Researcher: The target is the ribosomal protein S18 acetylase RimI, from Actinomycetes.

Target sequence: MPTQVTARPLTASDRELLRTATLANVNWTGEQRFTARDVDERPDLRHYTVFRPGRGDLGFVAERQGLVVGVVWALLLGAEDPGYGFVADGVPELGLCVWSGYRGQGIGGRLLRQALAEARRRGVRQVSLSVEAGNPSVRLYRAAGFAPVPGAAAGTMAVDL

Starting minibinder: MKKVKKKIKKDLKKIEKGVKKGGDVSELLEAVEELINETEYYYERTDDDKDYAFFFKVLFKLDIIEYDLEKLQ

A model of the two together, with the target as the first chain:
Amino acid sequence: MPTQVTARPLTASDRELLRTATLANVNWTGEQRFTARDVDERPDLRHYTVFRPGRGDLGFVAERQGLVVGVVWALLLGAEDPGYGFVADGVPELGLCVWSGYRGQGIGGRLLRQALAEARRRGVRQVSLSVEAGNPSVRLYRAAGFAPVPGAAAGTMAVDL
Amino acid sequence: MKKVKKKIKKDLKKIEKGVKKGGDVSELLEAVEELINETEYYYERTDDDKDYAFFFKVLFKLDIIEYDLEKLQ
Repeated sequence: MPTQVTARPLTASDRELLRTATLANVNWTGEQRFTARDVDERPDLRHYTVFRPGRGDLGFVAERQGLVVGVVWALLLGAEDPGYGFVADGVPELGLCVWSGYRGQGIGGRLLRQALAEARRRGVRQVSLSVEAGNPSVRLYRAAGFAPVPGAAAGTMAVDL
Repeated sequence: MKKVKKKIKKDLKKIEKGVKKGGDVSELLEAVEELINETEYYYERTDDDKDYAFFFKVLFKLDIIEYDLEKLQ
């Protein structure tokens, strides 16, 4: 069966899928360490669910047959509202999530390349992220050139574009 | 795997040289698409972290080149 995965730009109306992605990402071990209510109510989680293209946020949604299968998003949260992977103003913080059942098909890598290429086209000079030790996504981030940031919180990585 | 990476690196350098010289856009796009397909084939089948990173980097460069060439059409 020829199944085409397409990508579309993330928009401000995609909050629900970012809630799903944020919840899946913080529970990456398979333990339910955080609830959907935590994502809605904790400021340190909730801000990952708000996409603001006017701020310079960028992102893409992967779809197959009209269904969301993954998302990549890079947010300019800033020093006044830092994410876990904050390094500096003007450095967007990236999140990446491929839905369960669709992993192992190269979707994460394609989304990551698309986001980094778009960031580069916009003149973004650096992208950061936060990833816990042991997360299998570390392999992909290292392949993309992300490296630990000296002096930043544990798990903070960045790549220069 | 060394021979595969060497060939892919050589083909990528040839494409980059063609772009710098202002070569035929259609011919360069065909070469880019062929190299993307070949590189993805090995990328999906590699377990070695250094090989994985090599193929990711090649694909990233090719994605950028492809976008730039498409703007010229």

Modeller: The structures and binding changes described here are all computational predictions, not experimental observations.

Researcher: What does E40L do to the starting binder?

Modeller: It is predicted to be severely damaging. In the binder's second helix, E40 forms salt bridges with the target's R110 and R113, and with leucine there the binder has no reliable placement. Leucine cannot pair with arginine's positive charge, so losing those bridges is the likely cause. The starting sequence remains the working design.

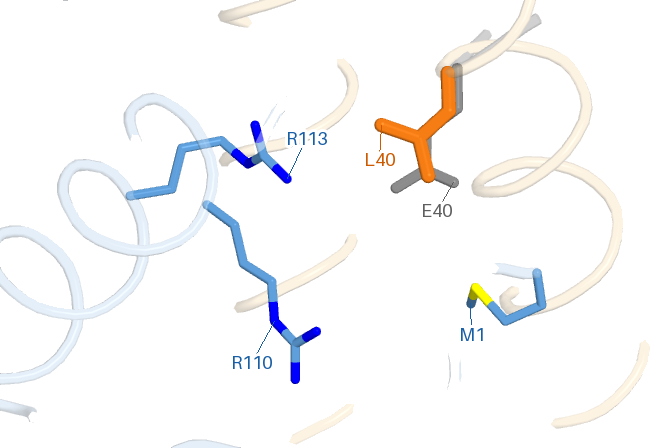
E40L is shown near target M1, R110 and R113, with the old side chain in gray, the new one in orange and target residues in blue. The close-ups each come from a single predicted structure, whose polar contacts are dashed; a bond that most other predictions lack is treated as absent in the text.

Researcher: How about K71D, near the end of the binder's third helix?

Modeller: That design is predicted to bind far worse, so K71 stays. The lysine has no consistent contact with the target, yet reversing its charge leaves the arrangement of the complex uncertain. The contacts don't explain this result.

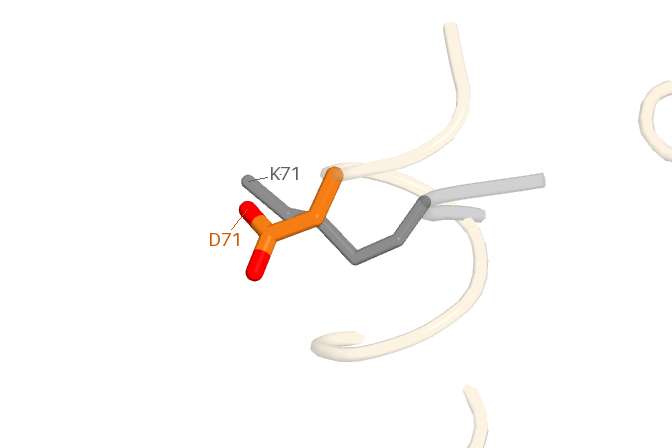
K71D is shown with no target residue close enough to be drawn.

Researcher: What happens with A53L?

Modeller: The predicted effect is strongly negative. A53, in the binder's third helix, rests against target A143, whereas the leucine variant finds no convincing fit. Alanine facing alanine lets helices approach closely, and there may be no room for a larger, branched side chain. The working design keeps A53.

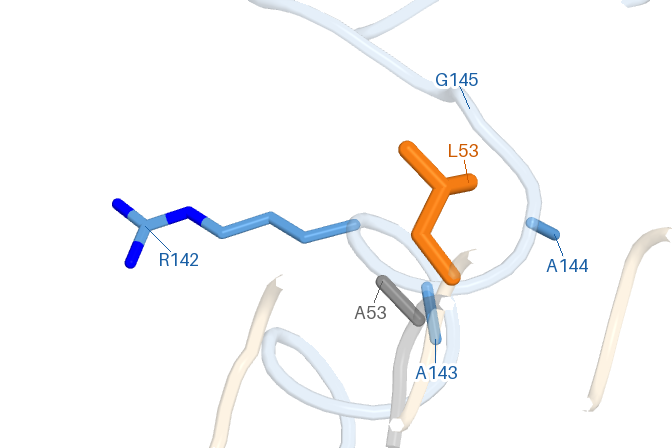
A53L appears beside target R142, A143, A144 and G145.

Researcher: And F60I, further along that helix?

Modeller: It gives a much poorer predicted binder and is dropped. F60 lies against R113, L116 and A117 on a target helix, but with isoleucine no dependable complex emerges. Both side chains are hydrophobic, which suggests that the position also needs the reach or flat shape of the phenylalanine ring.

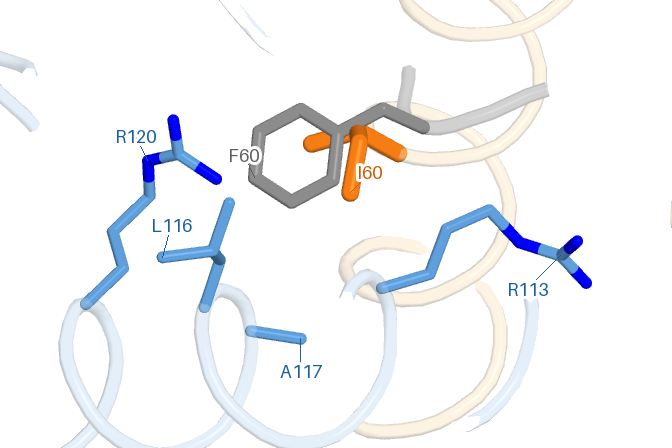
F60I is drawn with target R113, L116, A117 and R120.

Researcher: How does D63V fare?

Modeller: It is predicted to be advantageous. D63, in the binder's third helix, forms a salt bridge with target R113, while valine only grazes target A117. Those contacts alone don't account for a gain. One possibility is that a small nonpolar residue suits the edge of the patch around binder F60, and that this bridge is dispensable because binder E40 also pairs with that arginine. D63V enters the working design.

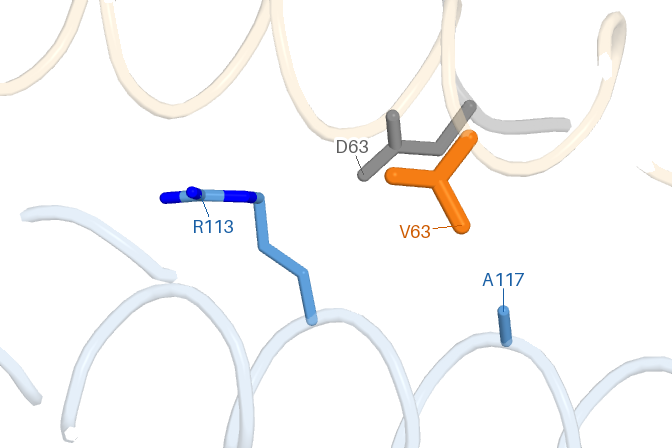
D63V is seen next to target R113 and A117.

Researcher: With that in place, what does L59E do?

Modeller: It is predicted to be very harmful. L59, in the binder's third helix, leans on target R113, and the glutamate variant cannot be placed with any certainty. Glutamate might seem a natural partner, but arginine also has a hydrocarbon stretch behind its charged tip. Leucine probably offers nonpolar packing that glutamate cannot replace, and it stays.

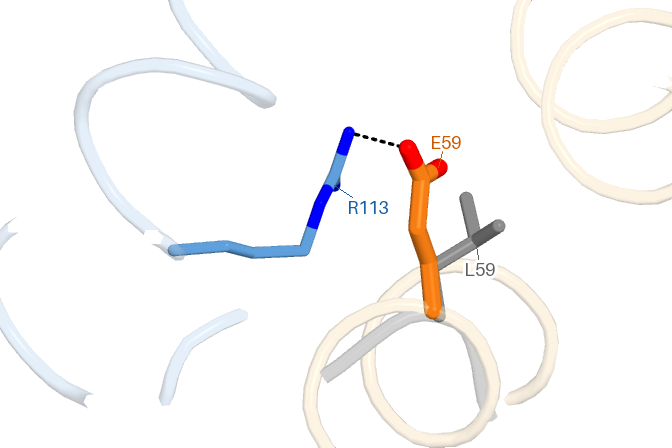
L59E is shown alongside target R113.

Researcher: What is the prediction for F60A?

Modeller: Binding is predicted to be far worse than for the working design. Alanine removes the ring that covers target R113, L116 and A117, and no clear binding arrangement remains. A methyl group presumably falls well short of that surface, so F60 is retained.

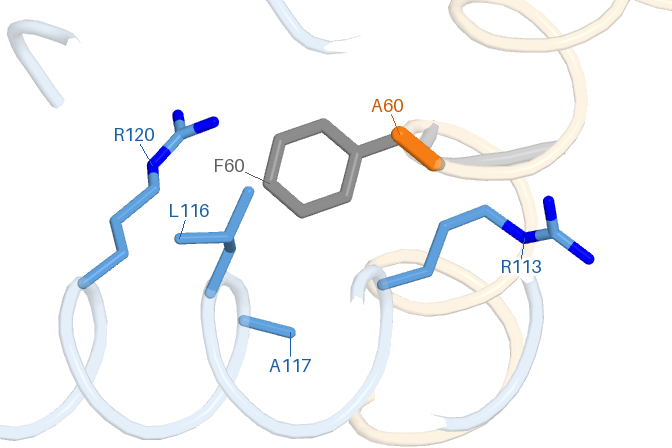
F60A, laid onto the earlier design's pose, is shown with target R113, L116, A117 and R120.

Researcher: What about Y52W?

Modeller: The substitution has a large negative predicted effect. Y52, early in the binder's third helix, nestles against target R139, L140 and A143. With tryptophan, the binder's position on the target is unresolved. Aromatic character alone seems insufficient, perhaps because the wider double ring does not fit where tyrosine does. The working design is unchanged.

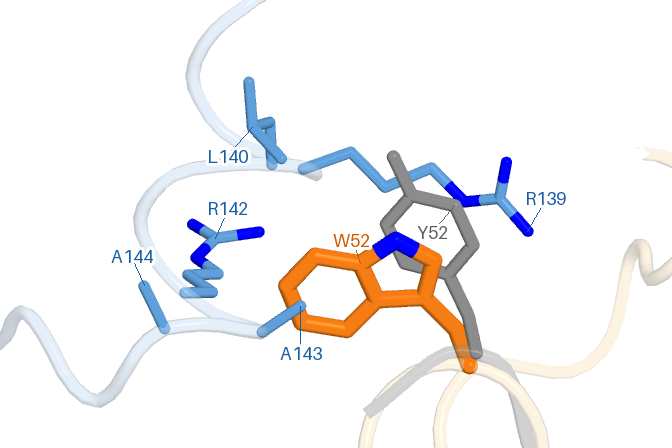
Y52W is overlaid on the earlier design's pose, with target R139, L140, R142, A143 and A144.

Researcher: How does D49M compare?

Modeller: It makes a far poorer predicted binder. D49 sits near the start of the binder's third helix and forms a salt bridge with target R139, which also hydrogen-bonds to the backbone of binder loop residues T46 and D47. The methionine variant has no trustworthy docking position. Removing the charge plausibly loosens this end of the interface, so D49 is kept.

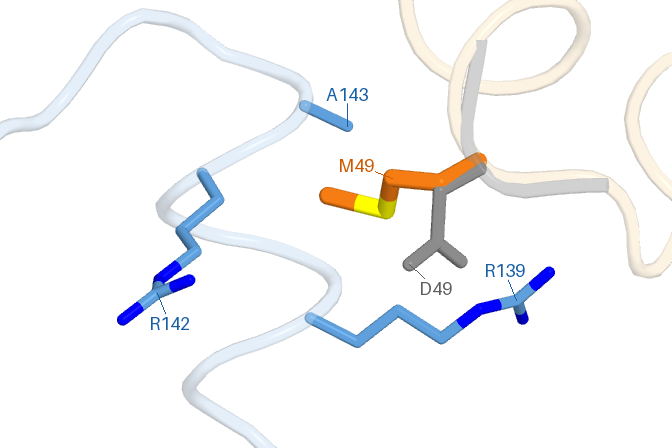
D49M appears with target R139, R142 and A143.

Researcher: What comes of F56Y?

Modeller: It is predicted to be highly damaging and is not carried forward. From the binder's third helix, F56 reaches G109, L112 and R113 on one target helix and L140, A143 and A144 on another. Tyrosine adds only a hydroxyl, yet the complex becomes poorly defined. That polar group may be crowded, or buried without a partner, in this largely nonpolar groove.

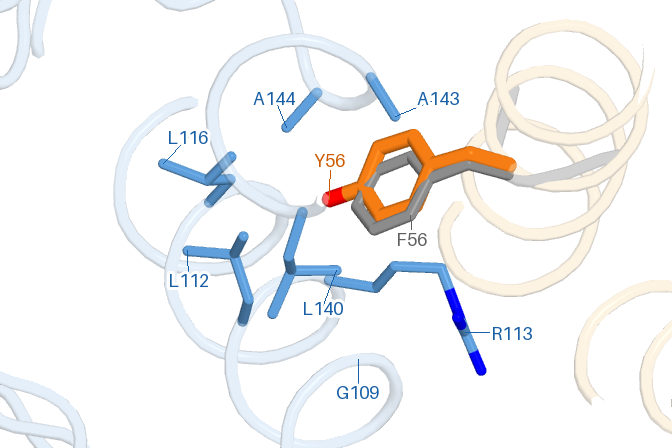
F56Y is drawn among target G109, L112, R113, L116, L140, A143 and A144.

Researcher: And Y67M?

Modeller: This design is predicted to bind better. Y67, late in the binder's third helix, lies against target R121. Methionine keeps that contact and also reaches target A117, perhaps because its flexible chain follows the surface more closely than a rigid ring. Binder K71 now sits near target R121, a potentially repulsive pairing of positive charges that does not cancel the gain. The working design becomes D63V/Y67M.

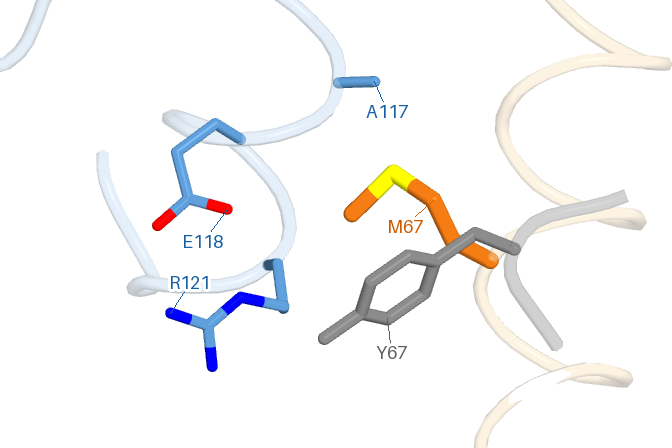
Y67M is shown beside target A117, E118 and R121.

Researcher: What does F56S do on that background?

Modeller: The predicted effect is sharply negative, and F56 stays. Its ring fills the space between the target helices carrying L112 and L140, while the serine variant has no credible placement. Serine is small and polar, so it would probably leave that hydrophobic space unfilled.

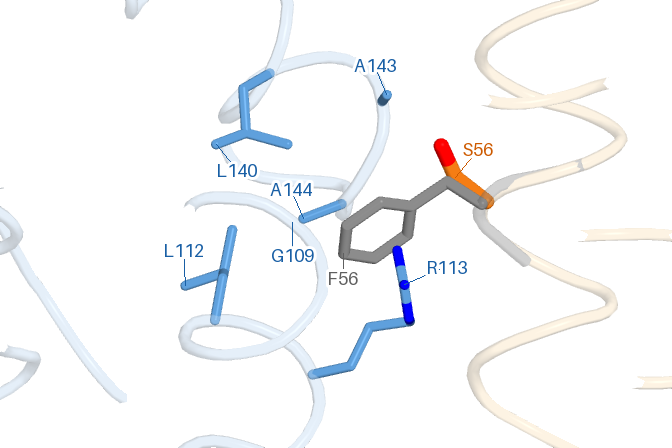
F56S, placed on the earlier design's pose, appears with target G109, L112, R113, L140, A143 and A144.

Researcher: And F56E at the same position?

Modeller: It too is predicted to bind much worse, and is set aside. The ring's packing gives way to an uncertain complex. Although target R113 is nearby, glutamate would have to put its charge among leucines and alanines. Together with tyrosine and serine, this suggests that the groove needs a wholly nonpolar side chain of about phenylalanine's size.

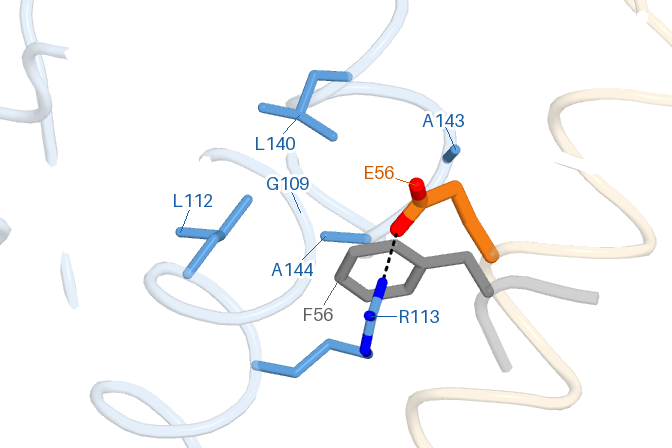
F56E is seen among target G109, L112, R113, L140, A143 and A144.

Researcher: How does F60Q turn out?

Modeller: It is predicted to be markedly harmful. No well-defined interface replaces the one in which binder F60 meets target R113, L116 and A117. Glutamine has more reach than alanine, but its polar amide is probably a poor substitute for a broad aromatic face. The working design keeps phenylalanine.

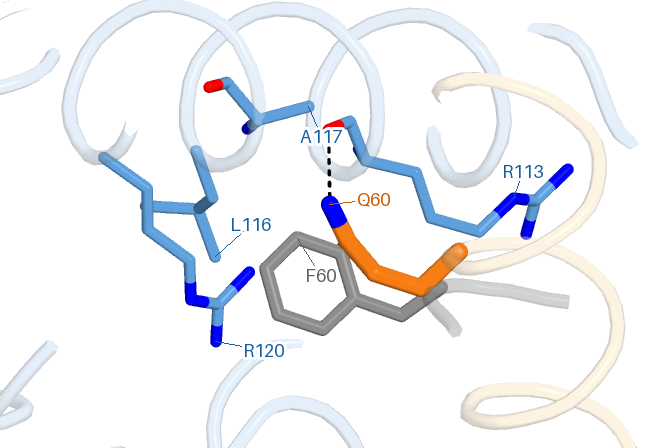
F60Q is pictured with target R113, L116, A117 and R120.

Researcher: What about E44D, in the binder's second helix?

Modeller: It is predicted to be tolerated, with essentially no change. Glutamate only brushes Q105 and G106 in a target loop, and aspartate does the same. Shortening the side chain while keeping its charge seems to matter little at so light a contact. With nothing gained, E44 stays.

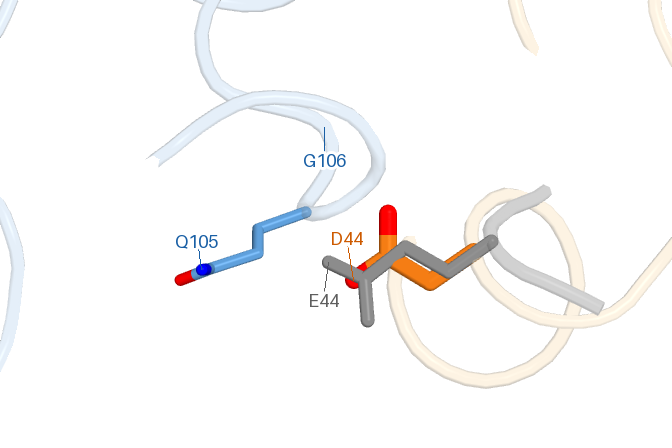
E44D is shown near target Q105 and G106.

Researcher: What does L59E do now that the working design includes Y67M?

Modeller: Once again the design is a far poorer predicted binder. Binder L59 still lies against target R113, and glutamate again leaves the binding position in doubt. The same result on both backgrounds supports the idea that this position serves for packing more than for charge pairing. L59 is retained.

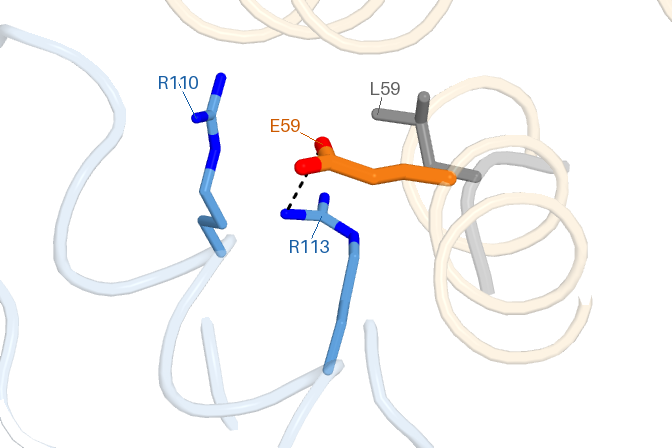
L59E is drawn with target R110 and R113.

Researcher: What is the effect of F60N?

Modeller: It is predicted to be very damaging, so F60 remains. Without the ring against target R113, L116 and A117, the binder again lacks a reliable fit. Asparagine is short and polar, but polarity cannot be the whole explanation, since isoleucine and alanine also fare badly. What all the replacements lack is a large, flat ring, the likely requirement here.

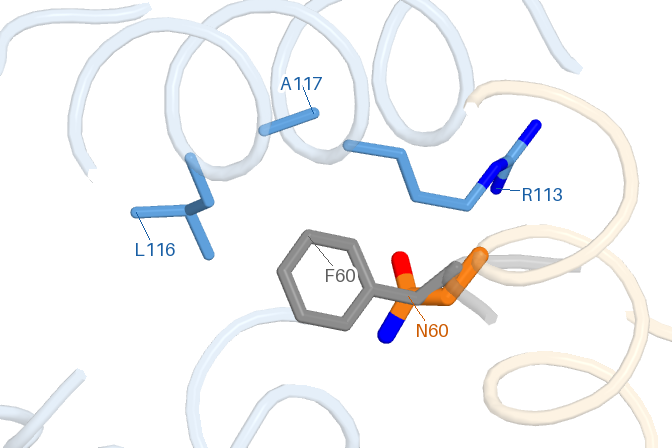
F60N appears next to target R113, L116 and A117.

Researcher: How about Y43E?

Modeller: The predicted effect is positive. Y43, in the binder's second helix, makes only glancing contact with target G106, G109, R113 and L140. Glutamate instead forms a salt bridge with target R113. Elsewhere, binder E44 settles against target G106, and binder F56 loses its contact with target G109. Exchanging a loosely engaged ring for a defined charge pair probably explains the gain, and Y43E joins the working design.

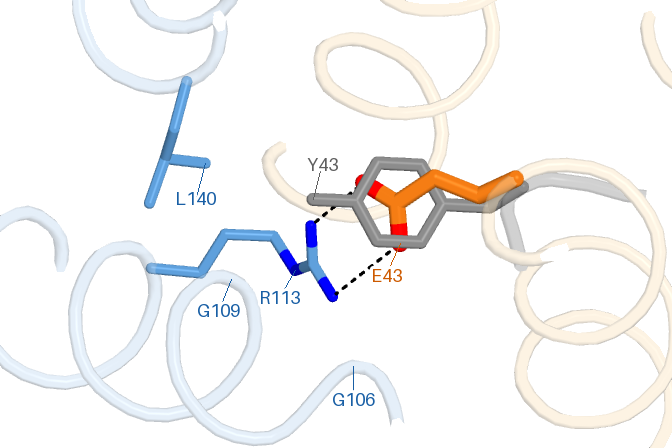
Y43E is shown with target G106, G109, R113 and L140.

Researcher: Which design is best overall?

Modeller: Y43E/D63V/Y67M, which is predicted to bind far better than the starting design and has a confidently modelled interface.

Its sequence is: MKKVKKKIKKDLKKIEKGVKKGGDVSELLEAVEELINETEYYEERTDDDKDYAFFFKVLFKLVIIEMDLEKLQ

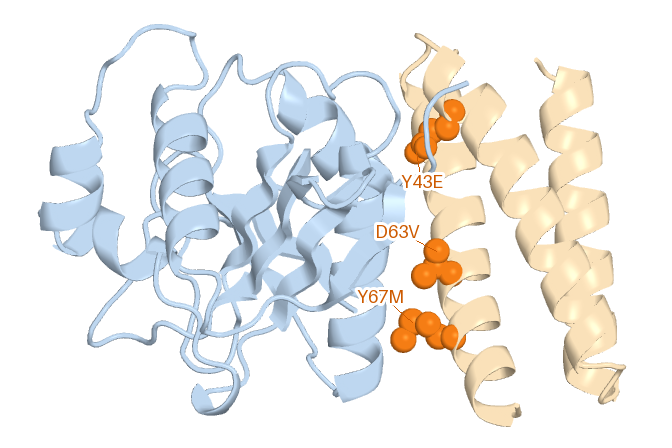
The whole final complex is shown with the target in pale blue, the binder in pale orange and the Y43E/D63V/Y67M side chains as orange spheres.

Researcher: What does this target want from a binder?

Modeller: The predictions favor a closely fitted hydrophobic helix face, bordered by acidic residues that meet the target's arginines. At the center, they favor phenylalanine at binder position 56, between target L112 and L140, and at position 60, against target R113, L116 and A117. Around these, binder Y52 and the small A53 fit against target A143, and binder L59 against target R113. Further along, binder I64 meets target R120, though no substitution probes it, and methionine is preferred to tyrosine at binder position 67, against target A117 and R121.

For charge pairing, they favor binder E40 facing target R110 and R113, binder E43 facing target R113, and binder D49 facing target R139, next to the loop's backbone hydrogen bonds. Binder position 44 accepts either acid. A nearby arginine is not reason enough for an acid, however, since leucine is preferred to glutamate at binder position 59 and valine to aspartate at 63.

The changes they disfavor in the binder are removing the charge of E40 or D49, enlarging Y52 or A53, adding polarity at F56 and giving up the ring of F60. K71D is also one to avoid, which shows that a residue with no steady target contact is not necessarily free to change.